Side-chain substitutions in an antibody Fv modelled against a calponin-homology domain

The target is a calponin-homology (CH) domain-containing protein from Spirurina, possibly one domain of it: MSDGITLIQIVETLQKEKCVGRIYRTKPNEIQKIMNVQLALDALKTDGVRLINIGAHDIVEGNLKLILGLVWCIIQRYQIDSQTKLPAKKLLMYWLQVRLYN

The starting Fv has the sequences: VH: QVQLQESGPGLVKPSETLSLTCTVSGYSISGGYEWGWIRQPPGKGLEWIGSILLFGYTPYNPSLKTRVTISVDTSKNQFSLKLSSVTAADTAVYYCARSDVDDDEEGFRFLHGFQIWGQGTMVTVSS VL: QSALTQPPSASGSPGQSVTISCTGTSSDVRGLKYVSWYQQHPGKAPKLMIYEVSKRPSGVPDRFSGSKSGNTASLTVSGLQAEDEADYYCSSDAKKNTDVFGGGTKLTVL

Predicted structure:
């Protein structure tokens, strides 16, 4: 869950295109997890999501305030609300629920 | 222009529930990141009680967790604190506060600190 | 007992610099990555002076500065003025997504 792969899936689904870069899928170490998350954050920044103090390491280590900030920015950029039926919404809410448990 | 104001009884009997409300004006509570309760016993330091975050997540101070409930009422733009089974040790000034974002031209920045505070309300636990 | 330790008092003369320390006494404080500092005058609510170790909110003068080395964060007040006499608290996020405050430091301007 902290490996960044689910976050990449969320972003690819929202943007309807593959993220550019190497994805470390098999038992990534801590650096590789950070690189995976950074790939997703870079794709979001390129698509107009302004993330100043939300770093990949914050997401990997489970900083909840910054994780919630990231989800907030995604929701605002892609206009996700209670009526939204996108597959990305379900995956985003699942990803968030896993983070809330530790 | 964002303002927070605490309200509730200033005197609570031991073993009862302390109940406070924070009224938010100038900003929608649904738009905020973290809404917190902090207390300060007379002559002592600040103690974080807990917060309510986006999507209803409520982290609490471990030493108080079994007695604390923080909730939000979006229709009244308020969030509330309930602290059960109070004793004299719960006598304090209670503050509500918001952890804000810096809305500069470079974009979103979460401050990692409480920037907007209420004036505080004294609550005394006494027979 | 707080996981953040501050000296109970500090003092300096007008125009001098004073540094207040905040030491993490537990691994629970995430290496002080996100330390805040608050100023509190008697009878008033705290005011955020420093966030994210070294950054100032709008309206806080640059004579208030923050830094970190190892498990110790520092607030430095340069060009000390009479109105800087107050209590100062550090704060940090902690494990399990909680917050902690230091015990506070009373700064006296001589």
């Amino acid at each position: 869950m902290s490996d960044g792969i689910t976050l990449i899936q969320i972003v690819e689904t929202l943007q309807k295109e593959k993220c550019v870069g190497r994805i470390y899928r098999t038992k990534p170490n801590e650096i590789q997890k950070i690189m995976n998350v950074q790939l997703a954050l870079d794709a979001l920044k390129t698509d107009g999501v302004r993330l100043i103090n939300i770093g990949a390491h914050d997401i990997v280590e489970g900083n909840l305030k910054l994780i919630l900030g990231l989800v907030w920015c995604i929701i605002q950029r892609y206009q996700i609300d209670s009526q939204t039926k996108l597959p990305a919404k379900k995956l985003l809410m699942y990803w968030l629920q896993v983070r809330l448990y530790n | 222009q964002v303002q927070l104001q605490e309200s509730g009884p200033g005197l609570v009997k031991p073993s009862e529930t302390l109940s406070l409300t924070c009224t938010v004006s100038g900003y929608s509570i649904s738009g905020g990141y973290e809404w917190g309760w902090i207390r300060q016993p007379p002559g002592k330091g600040l103690e974080w009680i807990g917060s309510i975050l986006l999507f209803g997540y409520t982290p609490y101070n471990p030493s108080l967790k079994t007695r604390v409930t923080i909730s939000v009422d979006t229709s009244k733009n308020q969030f509330s604190l309930k602290l059960s089974s109070v004793t004299a040790a719960d006598t304090a000034v209670y503050y509500c506060a918001r952890s804000d974002v810096d809305d500069d031209e470079e974009g979103f920045r979460f401050l990692h600190g409480f920037q907007i505070w209420g004036q505080g309300t004294m609550v005394t636990v006494s027979s | 007992q707080s996981a953040l330790t501050q000296p109970p008092s500090a003092s300096g003369s007008p125009g001098q610099s004073v540094t207040i320390s905040c030491t993490g006494t537990s691994s629970d404080v995430r290496g002080l990555k996100y330390v805040s500092w608050y100023q509190q005058h008697p009878g008033k609510a705290p005011k955020l002076m420093i966030y994210e170790v070294s950054k100032r909110p709008s309206g806080v003068p640059d004579r208030f500065s923050g830094s970190k080395s190892g498990n110790t964060a520092s607030l430095t007040v340069s060009g000390l003025q009479a109105e800087d006499e107050a209590d100062y608290y550090c704060s940090s996020d902690a494990k399990k997504n909680t917050d902690v405050f230091g015990g506070g430091t009373k700064l006296t301007v001589l």

Fv residues carry the prefix HC (heavy chain) or LC (light chain), while residues without a prefix belong to the target. Numbering runs sequentially along each chain and follows no antibody scheme. All structures are computed, and every verdict on binding comes from a prediction of interface quality, with nothing measured.

The site comprises a loop from Arg50 to Ile54, helical His57, Asp58 and Glu61, a turn at Gly62 and Asn63, and a largely hydrophobic helix from Leu64 to Ile75, with Leu96 and Leu100 nearby. Initially, CDR-H2 covers the hydrophobic face, CDR-H3 lies along the loop, and the light chain supplies mostly polar contacts. Lys65 forms salt bridges with HC Glu34 and LC Asp99. Each candidate is made from, and compared with, the best design so far, termed the reference.

1. HC p.Phe110Val alters a CDR-H3 residue that packs against Lys65 and Leu66 and hydrogen-bonds to Asn53 through its backbone. The candidate ranks lower. No reliable pose emerges, so its contacts are unknown, but valine is probably too short to cover the surface that the ring occupies.

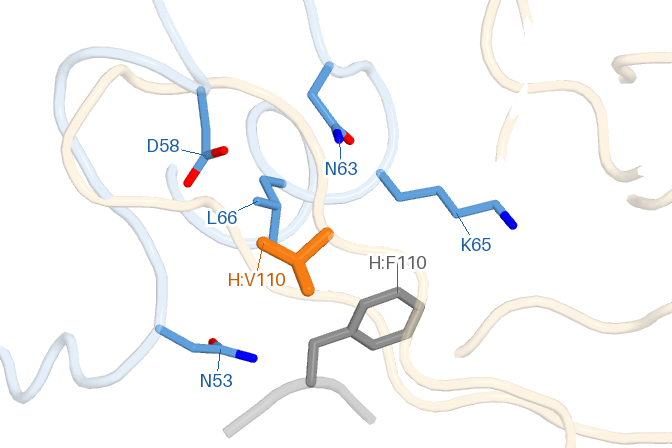
HC p.Phe110Val laid onto the reference pose near Asn53, Lys65 and Leu66, with the old side chain in gray, the new in orange and target residues in blue. Only one of the repeated predictions is pictured each time, with dashes for its possible hydrogen bonds; the text counts only contacts that most of the models share.

2. LC p.Arg30Phe replaces a CDR-L1 arginine that forms a salt bridge with Glu61. Predicted affinity rises, and the candidate becomes the reference. The phenylalanine rests on Glu61 and Asn63. Elsewhere, LC Lys33 gains a hydrogen bond to His57 and LC Asp93 a salt bridge with Lys65, while HC Glu34 loses its packing on Lys65 and LC Asn97 its hydrogen bond to the Leu64 backbone. A flat ring covering the turn may be worth more than a flexible ion pair, particularly as LC Lys33 already pairs with Glu61.

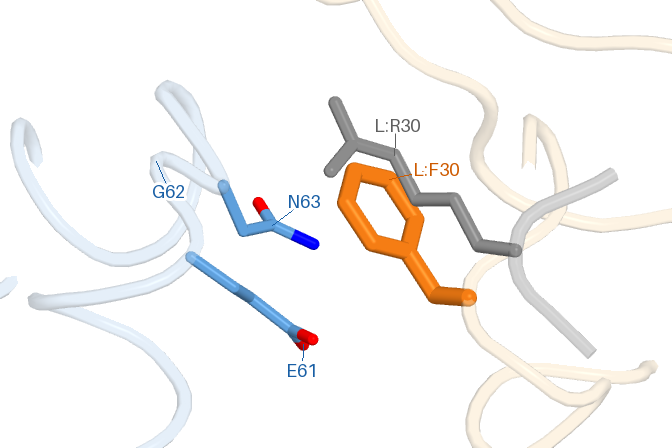
LC p.Arg30Phe beside Glu61, Gly62 and Asn63.

3. HC p.Glu34Gln changes the CDR-H1 glutamate paired with Lys65. The modelled interaction gets much weaker, and the Fv can no longer be placed with confidence. Glutamine keeps nearly the same shape without the charge, which points to the salt bridge as the important feature.

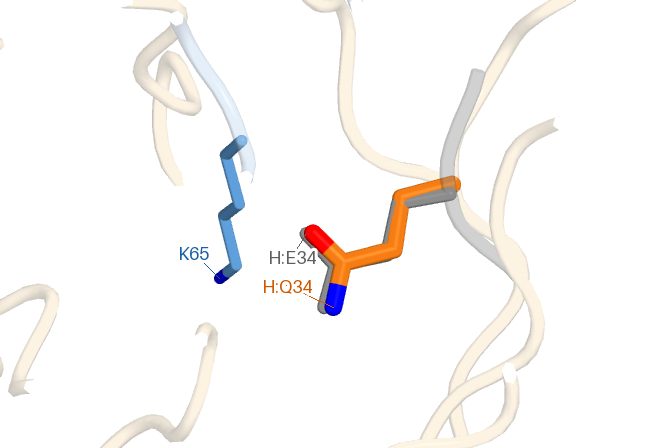
HC p.Glu34Gln superimposed on the reference pose, with Lys65.

4. LC p.Asn97Tyr substitutes a CDR-L3 residue that lies against Leu64. This is predicted to impair binding severely. Without a dependable pose the cause is uncertain, although a large ring may not fit so close to the start of the helix.

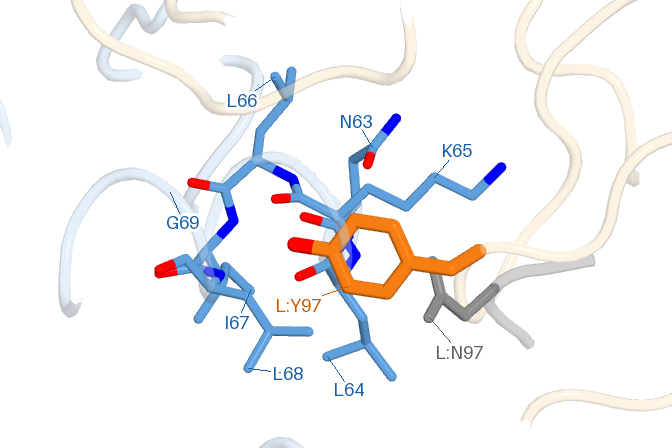
LC p.Asn97Tyr overlaid on the reference pose, alongside Asn63 to Gly69.

5. HC p.Gly107Ala adds a methyl group in CDR-H3, where the glycine only grazes Arg50 and Ile52. The candidate ranks about level with the reference and is not retained. Alanine does pack against Arg50, but so small a contact with a flexible residue presumably contributes little.

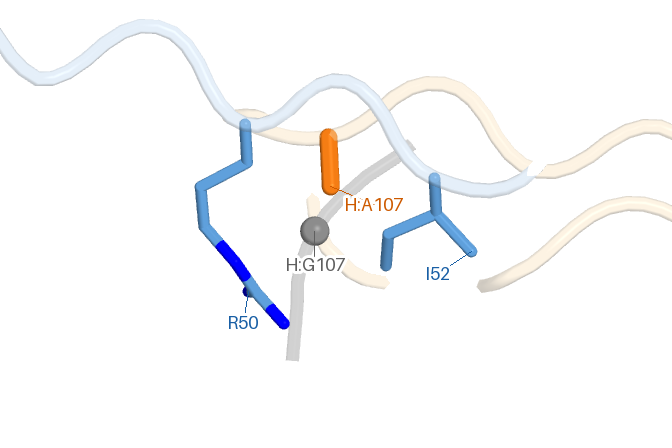
HC p.Gly107Ala next to Arg50 and Ile52.

6. HC p.Phe55Thr exchanges the CDR-H2 ring that contacts Leu68, Val71, Ile75 and Leu96. Predicted affinity falls sharply, and the model yields no trustworthy arrangement of the complex. A short, partly polar side chain would be expected to leave this hydrophobic patch poorly covered.

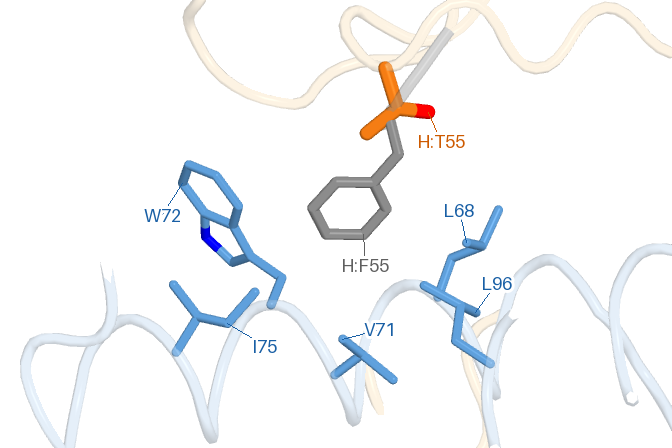
HC p.Phe55Thr placed on the reference pose among Leu68, Val71, Trp72, Ile75 and Leu96.

7. HC p.Tyr33Trp concerns a CDR-H1 tyrosine that touches Gly69 in the starting design but has no consistent target contact in the reference. The modelled interaction gets stronger, so the substitution is carried forward. Tryptophan packs against Gly69 and Trp72, although the HC Glu105 backbone loses its hydrogen bond to Arg50. Glycine leaves an open spot on a helix surface, which the broader indole plausibly fills better.

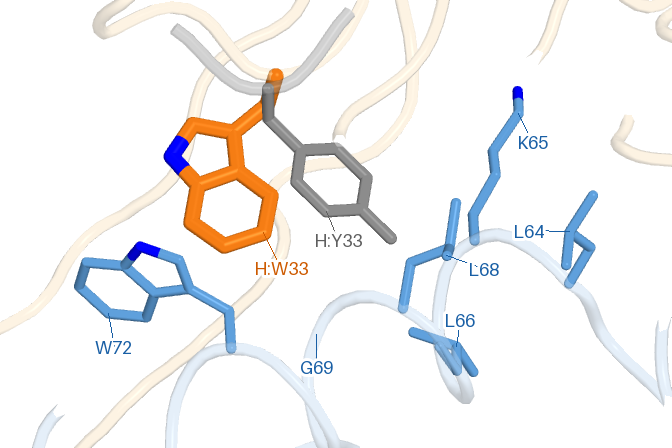
HC p.Tyr33Trp with target residues including Leu68, Gly69 and Trp72.

8. LC p.Tyr34Phe removes the hydroxyl from a CDR-L1 residue that hydrogen-bonds to Asp58 and packs on Leu66. The candidate ranks below the reference. The ring keeps Leu66 and meets Asn53, but the bond to Asp58 is gone. Despite new contacts nearby, CDR-H3 also loses interactions with Asn53 and Ile54, suggesting that the hydroxyl helps to position the neighbouring interface.

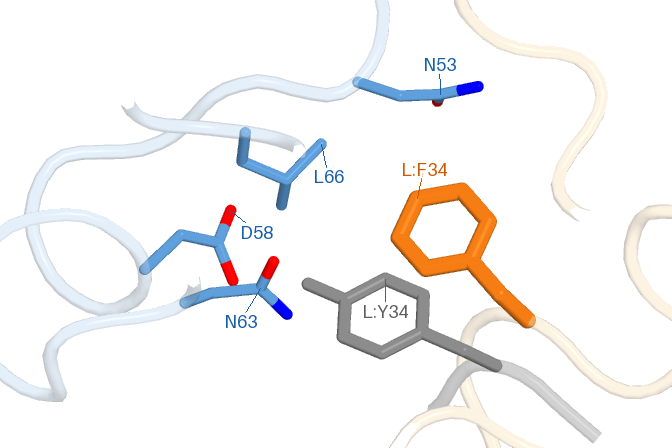
LC p.Tyr34Phe near Asn53, Asp58, Asn63 and Leu66.

9. LC p.Asn97Gly removes the side chain that rests against Leu64. This is predicted to improve binding, and the candidate takes over as the reference. Glycine merely brushes Leu64 and Lys65, while HC Leu54 gains contact with Leu68, LC Phe30 reaches Gly62, and HC Leu53 leaves Leu64. Reduced crowding or greater backbone freedom may let the surrounding loops settle, consistent with the result for tyrosine.

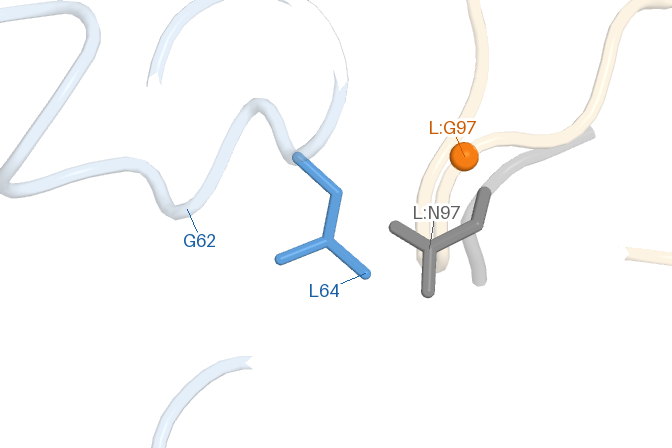
LC p.Asn97Gly beside Gly62 and Leu64.

10. LC p.Gly97Asp puts an acidic side chain where the glycine scarcely meets Leu64 and Lys65. Predicted affinity drops steeply. Aspartate contacts Leu64, and two heavy-chain contacts appear, but HC Phe55 loses Leu96 and HC Phe108 loses Ile54 and Gly69. The likely cost is renewed crowding together with a charge held against leucine, as glycine outperforms every side chain examined here.

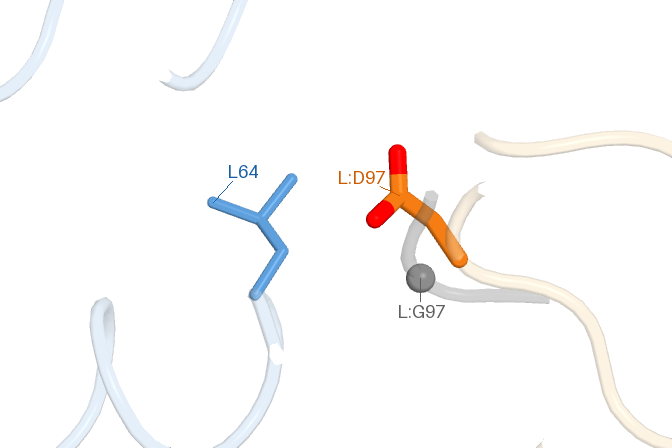
LC p.Gly97Asp next to Leu64.

11. LC p.Phe30Lys replaces the ring covering Glu61, Gly62 and Asn63. The modelled interaction gets weaker. Lysine finds no stable partner, even with Glu61 nearby, and among other shifts HC Trp33 moves from Trp72 towards Lys65 and Leu66. As with the original arginine, positive charge appears to be a poor replacement for ring packing.

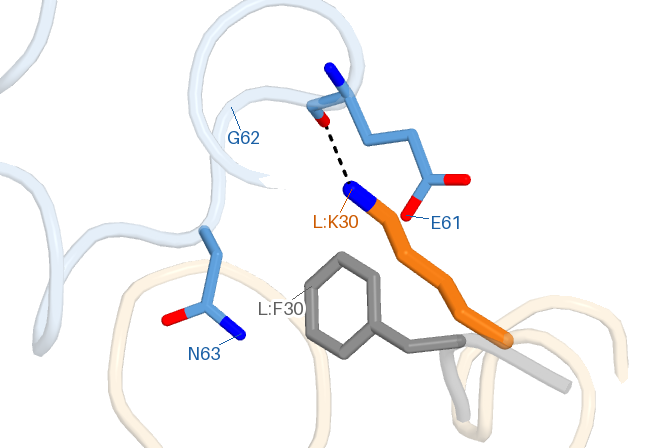
LC p.Phe30Lys with Glu61, Gly62 and Asn63.

12. LC p.Lys96His changes a CDR-L3 residue in only glancing contact with Leu64. Predicted affinity is essentially unchanged, and the reference stands. Histidine is just as marginal, which suggests a peripheral position. LC Lys33 gains contacts with His57 and HC Trp33 loses Trp72, with no evident net effect.

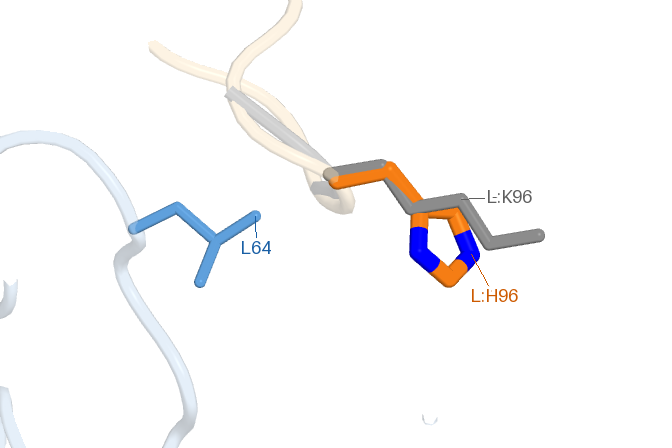
LC p.Lys96His near Leu64.

13. HC p.Leu53Gly strips away a CDR-H2 side chain that packs against Lys65 and Leu68. The substitution is predicted to impair binding. Glycine makes no lasting contact, and the neighbours rearrange: HC Trp33 trades Trp72 for Lys65, and HC Phe108 loses Ile54 and Gly69. The leucine probably fills a space that adjacent residues cannot cover without giving up their own contacts.

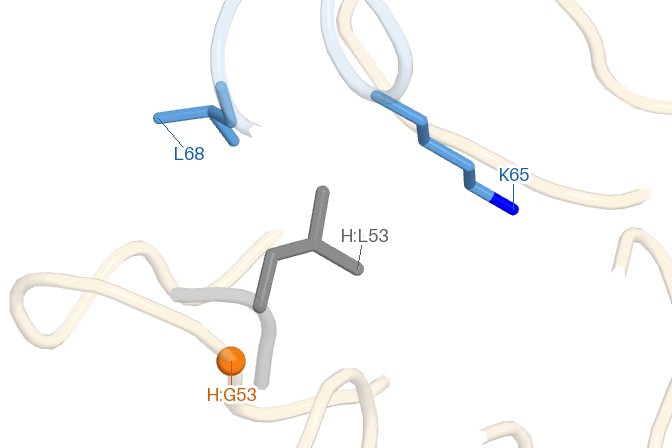
HC p.Leu53Gly beside Lys65 and Leu68.

14. LC p.Phe30Ile substitutes an aliphatic side chain for the ring on Glu61, Gly62 and Asn63. Predicted affinity falls. Isoleucine reaches only Asn63, and the heavy chain shifts, gaining some contacts but losing others with Ile54, Trp72 and Leu96. Taken with arginine and lysine, this implies that the turn favors a broad, flat surface and that hydrophobicity alone is insufficient.

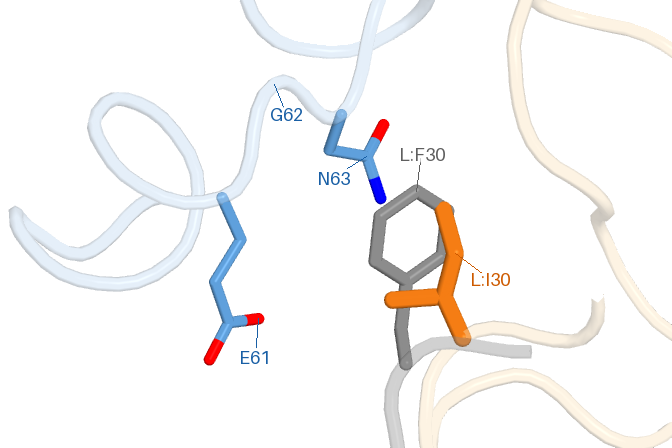
LC p.Phe30Ile with Glu61, Gly62 and Asn63.

15. HC p.Leu53Phe enlarges the residue lying on Lys65 and Leu68. The candidate ranks far lower. Phenylalanine touches the same residues, while HC Phe110 gains Gly69, and LC Asp93 packs against Lys65 but loses its hydrogen bond to Asn63. These modest changes do not explain so large a drop. Since glycine also ranks lower, the space may be suited to leucine's size and shape.

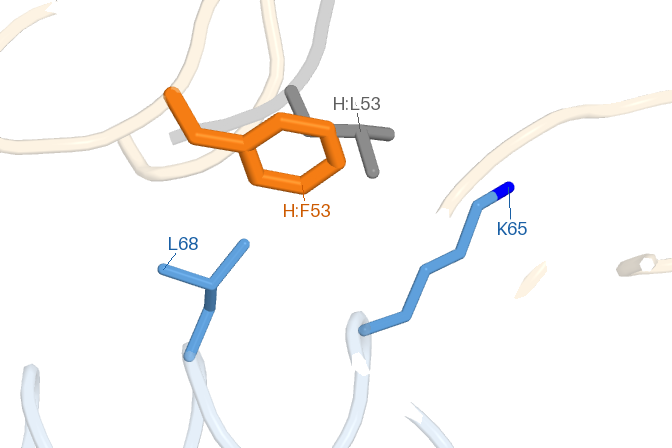
HC p.Leu53Phe against Lys65 and Leu68.

The best design overall is candidate 9, which combines HC p.Tyr33Trp with LC p.Arg30Phe/p.Asn97Gly. It ranks far higher than the starting Fv, although its predicted interface is only moderately confident.

Its sequences are: VH: QVQLQESGPGLVKPSETLSLTCTVSGYSISGGWEWGWIRQPPGKGLEWIGSILLFGYTPYNPSLKTRVTISVDTSKNQFSLKLSSVTAADTAVYYCARSDVDDDEEGFRFLHGFQIWGQGTMVTVSS VL: QSALTQPPSASGSPGQSVTISCTGTSSDVFGLKYVSWYQQHPGKAPKLMIYEVSKRPSGVPDRFSGSKSGNTASLTVSGLQAEDEADYYCSSDAKKGTDVFGGGTKLTVL

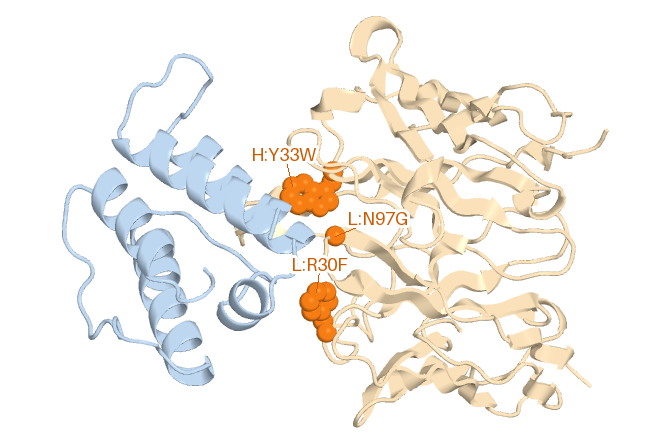
The whole final complex, with the target in pale blue, the Fv in pale orange and side chains that differ from the start as orange spheres.

For this target, the predictions favor hydrophobic coverage of the helix: tryptophan at HC 33 over Gly69 and Trp72, leucine at HC 53 against Lys65 and Leu68, phenylalanine at HC 55 on the patch around Val71 and Ile75, and phenylalanine at HC 110 over Lys65 and Leu66. HC Phe108 also contributes extensive packing and backbone hydrogen bonds to the loop, although its replacement is untested. The favored polar anchors are glutamate at HC 34 for Lys65, which also pairs with LC Asp93 and LC Asp99, and the tyrosine hydroxyl at LC 34 for Asp58. The light chain does best with an aromatic ring at LC 30 over Glu61 to Asn63, and with glycine at LC 97 beside Leu64. HC 107 and LC 96 tolerate the substitutions tried, without benefit. The predictions argue against neutralizing HC Glu34, removing the LC Tyr34 hydroxyl, shrinking the contacting rings, resizing HC Leu53, or placing bulk or negative charge at LC 97.